A minibinder for thiamine monophosphate synthase

The target is thiamine monophosphate synthase from Sphingomonadales: MRTRHPVPTLWLMTDERLGDGLWDAVARLPRGAGIVFRHYATPLPERRALFAQLARIARRRGLVLLRAGSVRLARREDGVHNRRASGLSTRSAHDRREAVIAWRSGATAIFVSPVFATRSHPGATALGLLRAAAIGRGLGVPLIALGGMDARRFKRVRALGFHGWAAIDAWTSSPRLRASA

The starting binder has 65 residues: MVNMTREEFYRFKEAISKAFNEVFSALQLLGDSDSNKEYAKELIKILAVLQEIRFELMRLEYELQ

Computed backbone of the complex, before any changes:
Amino acid sequence: MRTRHPVPTLWLMTDERLGDGLWDAVARLPRGAGIVFRHYATPLPERRALFAQLARIARRRGLVLLRAGSVRLARREDGVHNRRASGLSTRSAHDRREAVIAWRSGATAIFVSPVFATRSHPGATALGLLRAAAIGRGLGVPLIALGGMDARRFKRVRALGFHGWAAIDAWTSSPRLRASA
Amino acid sequence: MVNMTREEFYRFKEAISKAFNEVFSALQLLGDSDSNKEYAKELIKILAVLQEIRFELMRLEYELQ
């Protein structure tokens, strides 16, 4: 069996909305964190150039870098988001059916979303958090909480079986992404 | 886990996972009732301990490759 990256406990989901804020967000990531590089609207040559730049940073700083989508962006990649891969293969799920499909498709981790409301909701009930955790329970793969997450909120859901959490953008109220989850 | 064979490690990991799932199921049955509130609190404490063991086992599994 070949050596694989451990599944990160902290994840940054990126896209073009970050602009130059991408670099600030990446700079705040602790060693061992993961990045899901999306950027679907960026033309392929520019996508590859940007991905290569992130890959150099990720190697130096001990980060895990996944591409989203079917088109390879580099000769060597740590894994893929929302596609089958021999390395890390992450998939999103919004309900149990999607989680089971992700698991059957070979996902090595499942992003469960949304766990908390973002802008339109004040929070989540204990029963709602239990339902979110139940989405991936028993499938034998790490669950990553996505949607309205921060380190404090992750502490509320860790006991329910979440391995880690993800942040979508760099404009959160916190100037840092923490790995303490 | 010192002195565990690889087979014994995976049997232990599976046992911990089954325990977590059973306690989780019990918590789901209680729901949000005020009369069961203290039971729910204790089950969450048990889940927290089991989850910490599961994290440690995942880390050790990675080191075993």

The binder's first helix lies against target Leu130, Ala133, Ala134, Arg137 and Leu160. Its second runs past target residues Arg158 to His163 and Pro142, toward the target's N-terminal loop. All structures and effects of replacements are inferred from computational predictions, not measured. Each trial alters the working design, the best so far, and its replacements are carried forward only where stated.

What happens when Leu27Gly removes a first-helix side chain resting on target Leu130? The modelled interface deteriorates, and the binder cannot be placed reliably. Glycine probably costs both a hydrophobic contact and some helix stability.

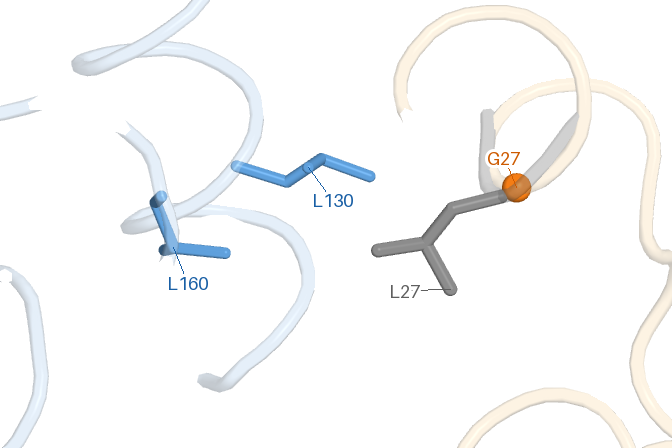
Leu27Gly is overlaid on the earlier pose near target Leu130 and Leu160, with the old residue gray, the new orange and the target's blue. These views use one predicted model apiece and draw its polar contacts as dashes; only those that persist from model to model count as bonds in the text.

Binder Phe24 lies against target Leu130, Ala133, Ala134 and Arg137, while binder Leu47 grazes target Ala159. How do Phe24Asn and Leu47Val fare together? The modelled interface deteriorates sharply, leaving no dependable pose. Small, polar asparagine likely suits this largely nonpolar patch poorly, though the valine may contribute.

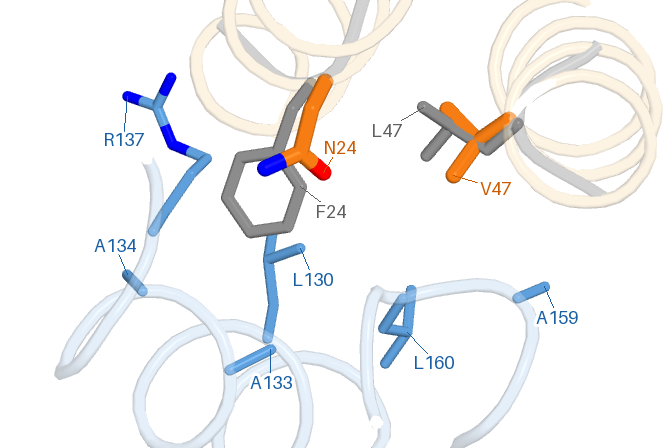
Phe24Asn and Leu47Val are overlaid near target Leu130, Ala133, Ala134, Arg137 and Ala159.

What follows from Asp32Pro, in a loop that brushes target Leu127, and Gln65Asn, at the terminal residue that touches and hydrogen-bonds to target Thr3? The result is a large deterioration, with the binder's placement uncertain. Proline may distort the loop between the helices, or asparagine may fall short of its partner.

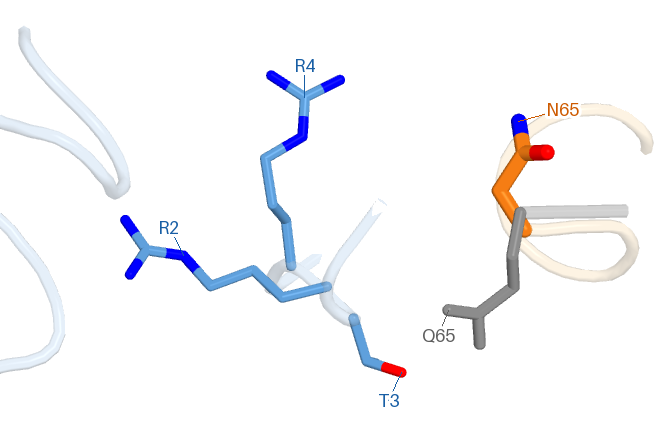
Gln65Asn is overlaid beside target Arg2, Thr3 and Arg4.

Binder Ser25 and Ala48 only skim target Arg137 and Ala159, respectively. What comes of enlarging them through Ser25Gln and Ala48Val? The modelled interface deteriorates, and no trustworthy pose emerges. Such light contacts explain little, although branched valine generally favors helices less than alanine does.

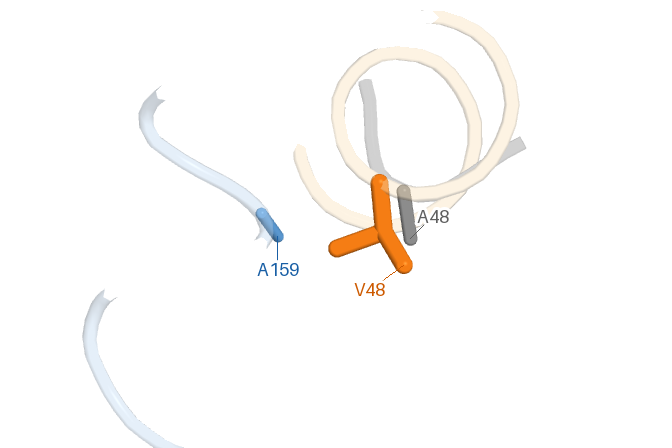
Ala48Val is overlaid beside target Ala159.

How does Phe55Met affect the second helix, where the ring leans on target Arg158 and His163? The modelled interface improves, and Met55 joins the working design. Methionine touches the same residues, so its flexible chain perhaps fits between them more comfortably than a rigid ring.

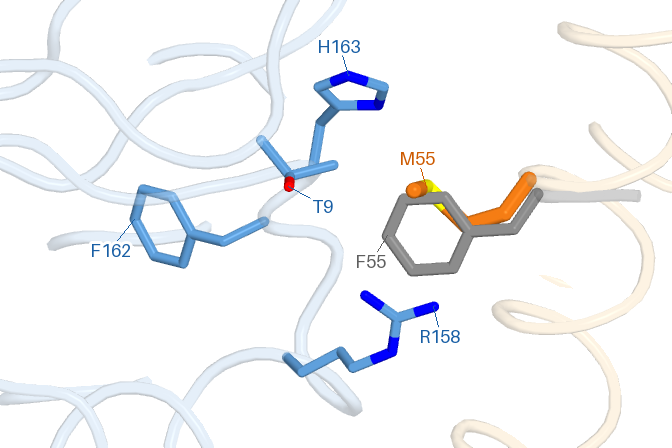
Phe55Met is shown with target Thr9, Arg158, Phe162 and His163.

Binder Phe24 now reaches target Leu160 as well as the patch around Ala133, while binder Arg59 has no consistent partner. What do Phe24Gln and Arg59Glu do? The modelled interface deteriorates greatly, and the pose becomes unreliable. Trading the ring for a polar amide is again a likely cause, though the charge reversal cannot be excluded.

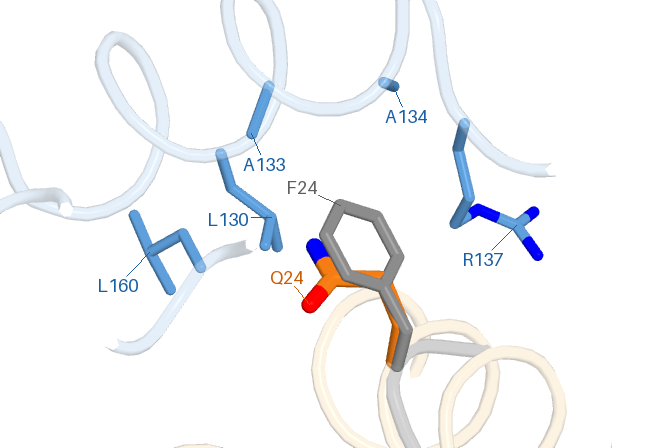
Phe24Gln is overlaid near target Leu130, Ala133, Ala134, Arg137 and Leu160.

Binder Gln51 touches target Arg158 and Gly161 and hydrogen-bonds to the Phe162 backbone, while binder Glu52 forms a salt bridge with that arginine. What is the effect of Gln51Met with Glu52Gln? A large deterioration follows, without a dependable pose. Methionine cannot reproduce the amide's hydrogen bonding and glutamine has no charge, so either loss could be responsible.

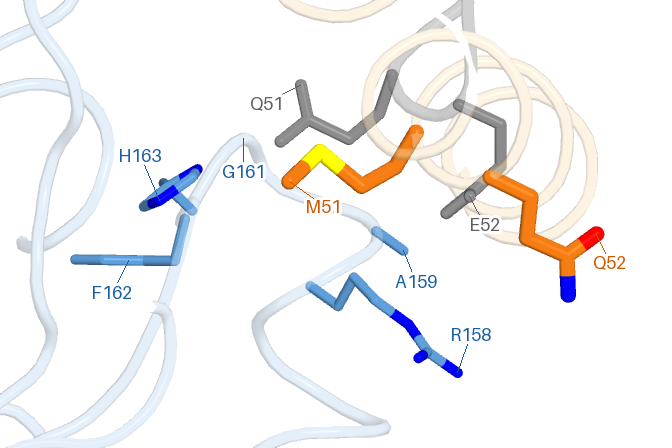
Gln51Met and Glu52Gln appear with target residues Arg158 to His163.

What if Gln51Asn shortens that same amide while Gln65Arg changes the terminal residue, now touching target Arg2 and sharing a backbone hydrogen bond with it? The modelled interface deteriorates. Binder Asn51 bonds to the backbones of target Arg158 and Phe162, and binder Ala48 gains contact with target Ala159, but the new arginine sits near target Arg4. The shorter reach or the neighboring positive charges may outweigh the gains.

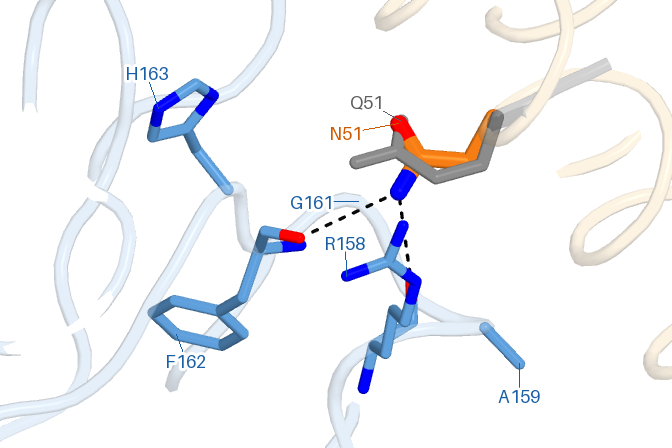
Gln51Asn appears with target Arg158, Gly161 and Phe162.

Binder Phe20 rests on target Leu160 and Gly161, and binder Met55 on target Arg158 and His163. How does Phe20His fare alongside Met55Phe? This pair makes the modelled interface deteriorate. Histidine touches target Leu160 and hydrogen-bonds to the Ala159 backbone, and binder Ser25 bonds to target Arg137. Binder Phe55 keeps methionine's partners, but binder Met58 loses target Pro142. Undoing the earlier gain at position 55 is a plausible cause.

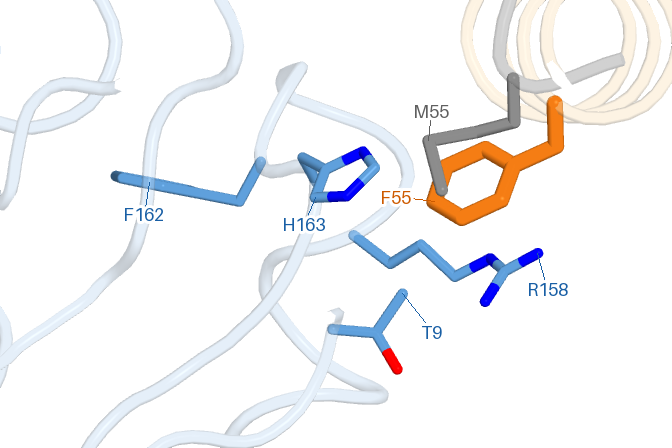
Met55Phe is shown with target Thr9, Arg158, Phe162 and His163.

Binder Asn21 touches target Arg137, while binder Tyr62 lies along target Arg4, His5 and Pro6 and hydrogen-bonds to the Arg4 backbone. What do Asn21Ser and Tyr62Ser bring? The modelled interface deteriorates. Binder Ser21 makes a backbone hydrogen bond with target Arg137, but position 62 loses steady contact, suggesting that serine is too short to reach the target's loop.

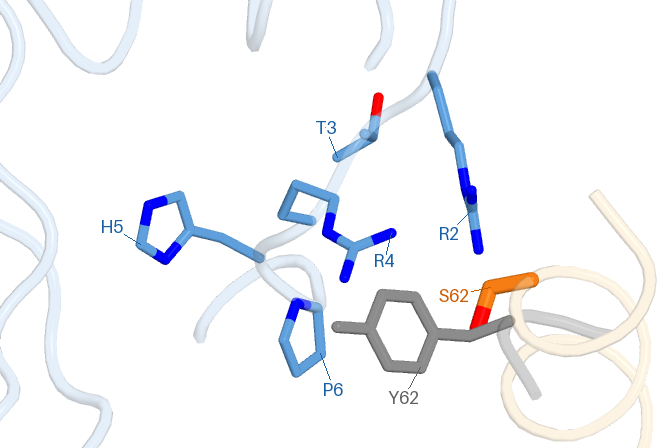
Tyr62Ser appears beside target residues Arg2 to Pro6.

What does Gln65Arg do alone, replacing the glutamine that touches and hydrogen-bonds to target Arg2? The modelled interface is essentially unchanged, and the working design keeps glutamine. Arginine still touches target Arg2, without the bond. This tolerance points to Gln51Asn as the likelier problem in the earlier pairing.

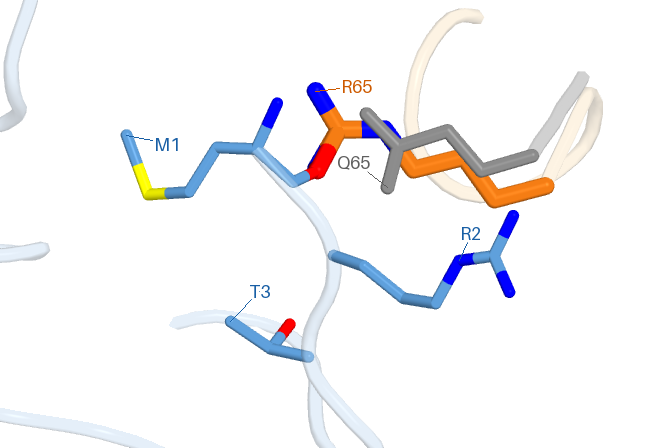
Gln65Arg appears beside target Met1, Arg2 and Thr3.

How does the design respond to Phe24Leu, over the patch between target Leu130 and Leu160, with Arg54Thr, at a residue that grazes target Gly161? The modelled interface deteriorates severely, and the binder's position is uncertain. Leucine is hydrophobic too, so the patch may need a broad aromatic ring, although threonine could also weaken the second helix.

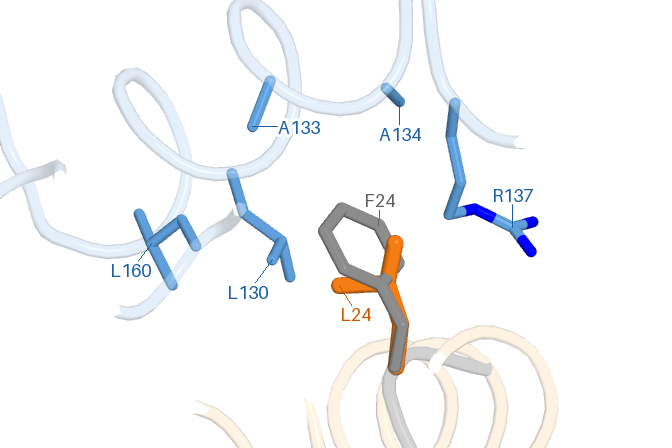
Phe24Leu is overlaid near target Leu130, Ala133, Ala134, Arg137 and Leu160.

Binder Phe20 contacts target Leu160 and Gly161, and binder Met58 contacts target Pro142. What results from Phe20His with Met58Phe? The modelled interface improves, and both replacements enter the working design. Histidine again touches target Leu160 and bonds to the Ala159 backbone, while binder Ser25 bonds to target Arg137. The new phenylalanine spreads across target Gly140, Val141 and Pro142. Wider coverage of this loop probably helps, but the trial does not separate the two replacements.

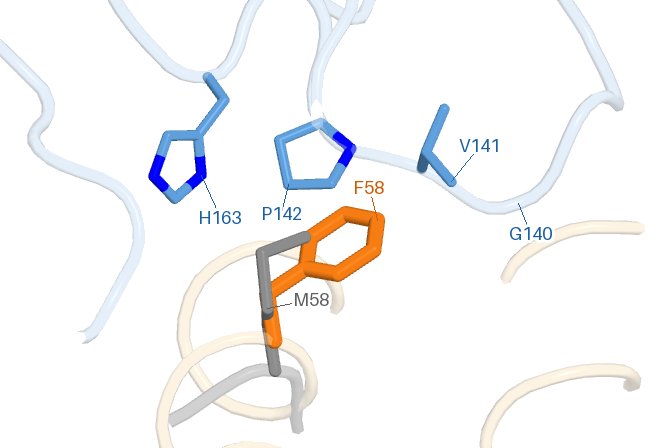
Met58Phe is shown with target Gly140, Val141, Pro142 and His163.

Binder Asn21 meets target Arg137 through packing and a backbone hydrogen bond, and binder Glu52 pairs with target Arg158. Where do Asn21Val and Glu52Asp lead? The modelled interface improves, so both are kept. Valine rests on target Arg137, whose hydrogen bond with binder Ser25 gives way to one with binder Gln28, and aspartate preserves the salt bridge. Valine may suit the arginine's nonpolar stem, or the shorter acid may hold its partner more steadily.

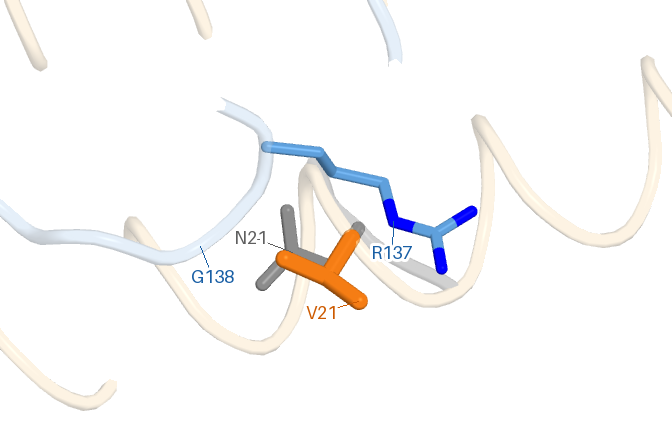
Asn21Val appears with target Arg137 and Gly138.

What happens when His20Trp enlarges the ring that touches target Leu160 and bonds to the Ala159 backbone? Here the modelled interface deteriorates. Tryptophan keeps both interactions and adds target Gly161, but binder Phe24 loses contact with target Leu160. The bulkier ring may crowd its neighbor one helical turn away.

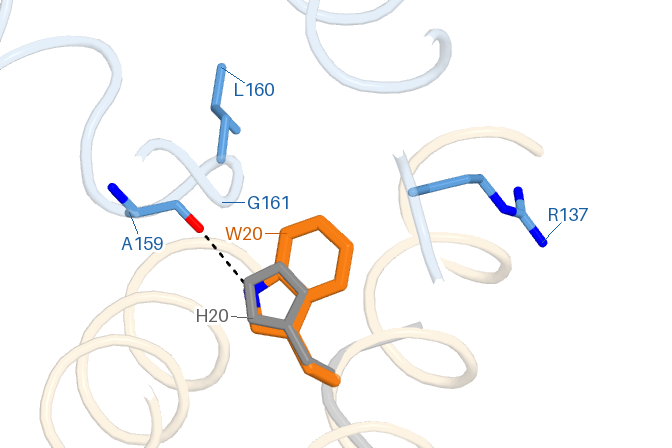
His20Trp is shown with target Arg137, Ala159, Leu160 and Gly161.

Binder Gln28 hydrogen-bonds to target Arg137, and binder Phe58 covers target Gly140, Val141, Pro142 and His163. How do Gln28Arg and Phe58Ser perform? The modelled interface deteriorates. The new arginine brings positive charge close to target Arg137, serine finds no lasting partner, and binder Met55 loses target Arg158. Repulsion and lost packing may both contribute.

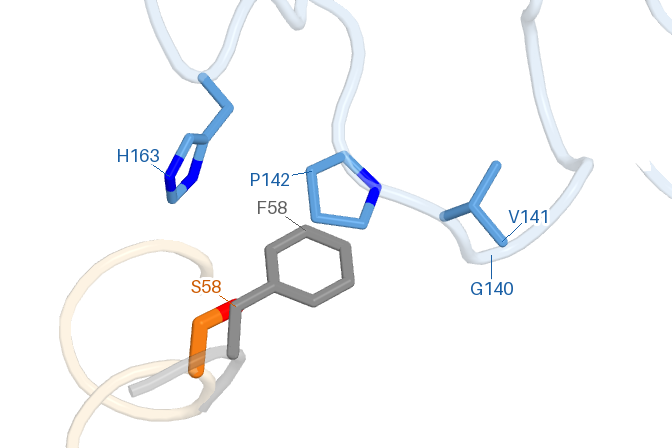
Phe58Ser appears with target Gly140, Val141, Pro142 and His163.

What about His20Met, at the residue meeting target Ala159 and Leu160, with Phe58Asp, at the ring covering the target's Pro142 loop? The deterioration is large, and no reliable pose remains. Methionine cannot donate histidine's hydrogen bond, and charged aspartate probably suits the nonpolar loop poorly, though their shares are unknown.

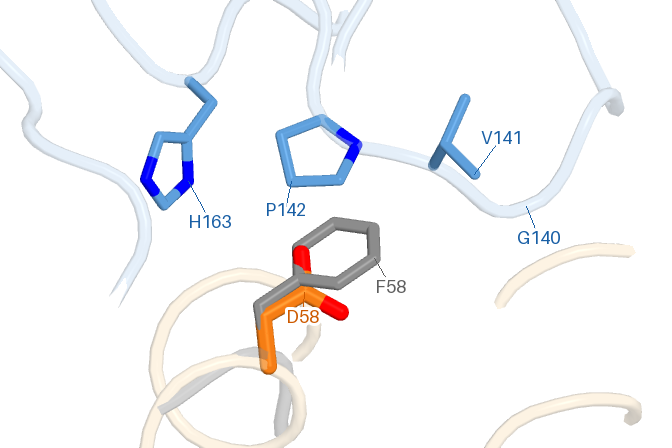
Phe58Asp is overlaid near target Gly140, Val141, Pro142 and His163.

The best design carries Phe20His, Asn21Val, Glu52Asp, Phe55Met and Met58Phe, and its confidently modelled interface is greatly improved over the start: MVNMTREEFYRFKEAISKAHVEVFSALQLLGDSDSNKEYAKELIKILAVLQDIRMELFRLEYELQ

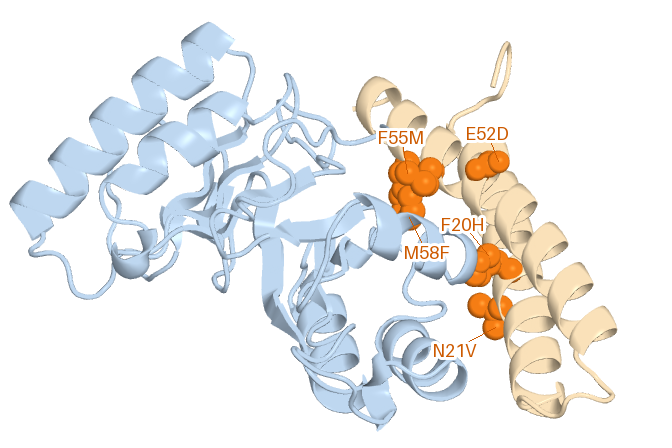
The final complex shows the target in pale blue and the binder in pale orange, with changed side chains as orange spheres.

On the binder's first helix, the predictions favor phenylalanine at 24 over the target patch of Leu130, Ala133, Ala134, Arg137 and Leu160, with leucine at 27 beside it. They also favor a compact hydrogen-bonding ring, histidine, at 20 facing target Ala159, and valine at 21 with neutral glutamine at 28 around target Arg137.

On the second helix, they favor glutamine at 51 to reach the target's Phe162 backbone, an acid at 52 and flexible methionine at 55 against target Arg158, and aromatic rings at 58 and 62 over target Pro142 and Pro6, respectively. Several of these preferences rest on paired replacements and remain tentative. With that caution, the predictions argue against smaller or polar residues at binder positions 24 and 58, glycine at 27, tryptophan at 20, serine at 62 and positive charge beside target Arg137.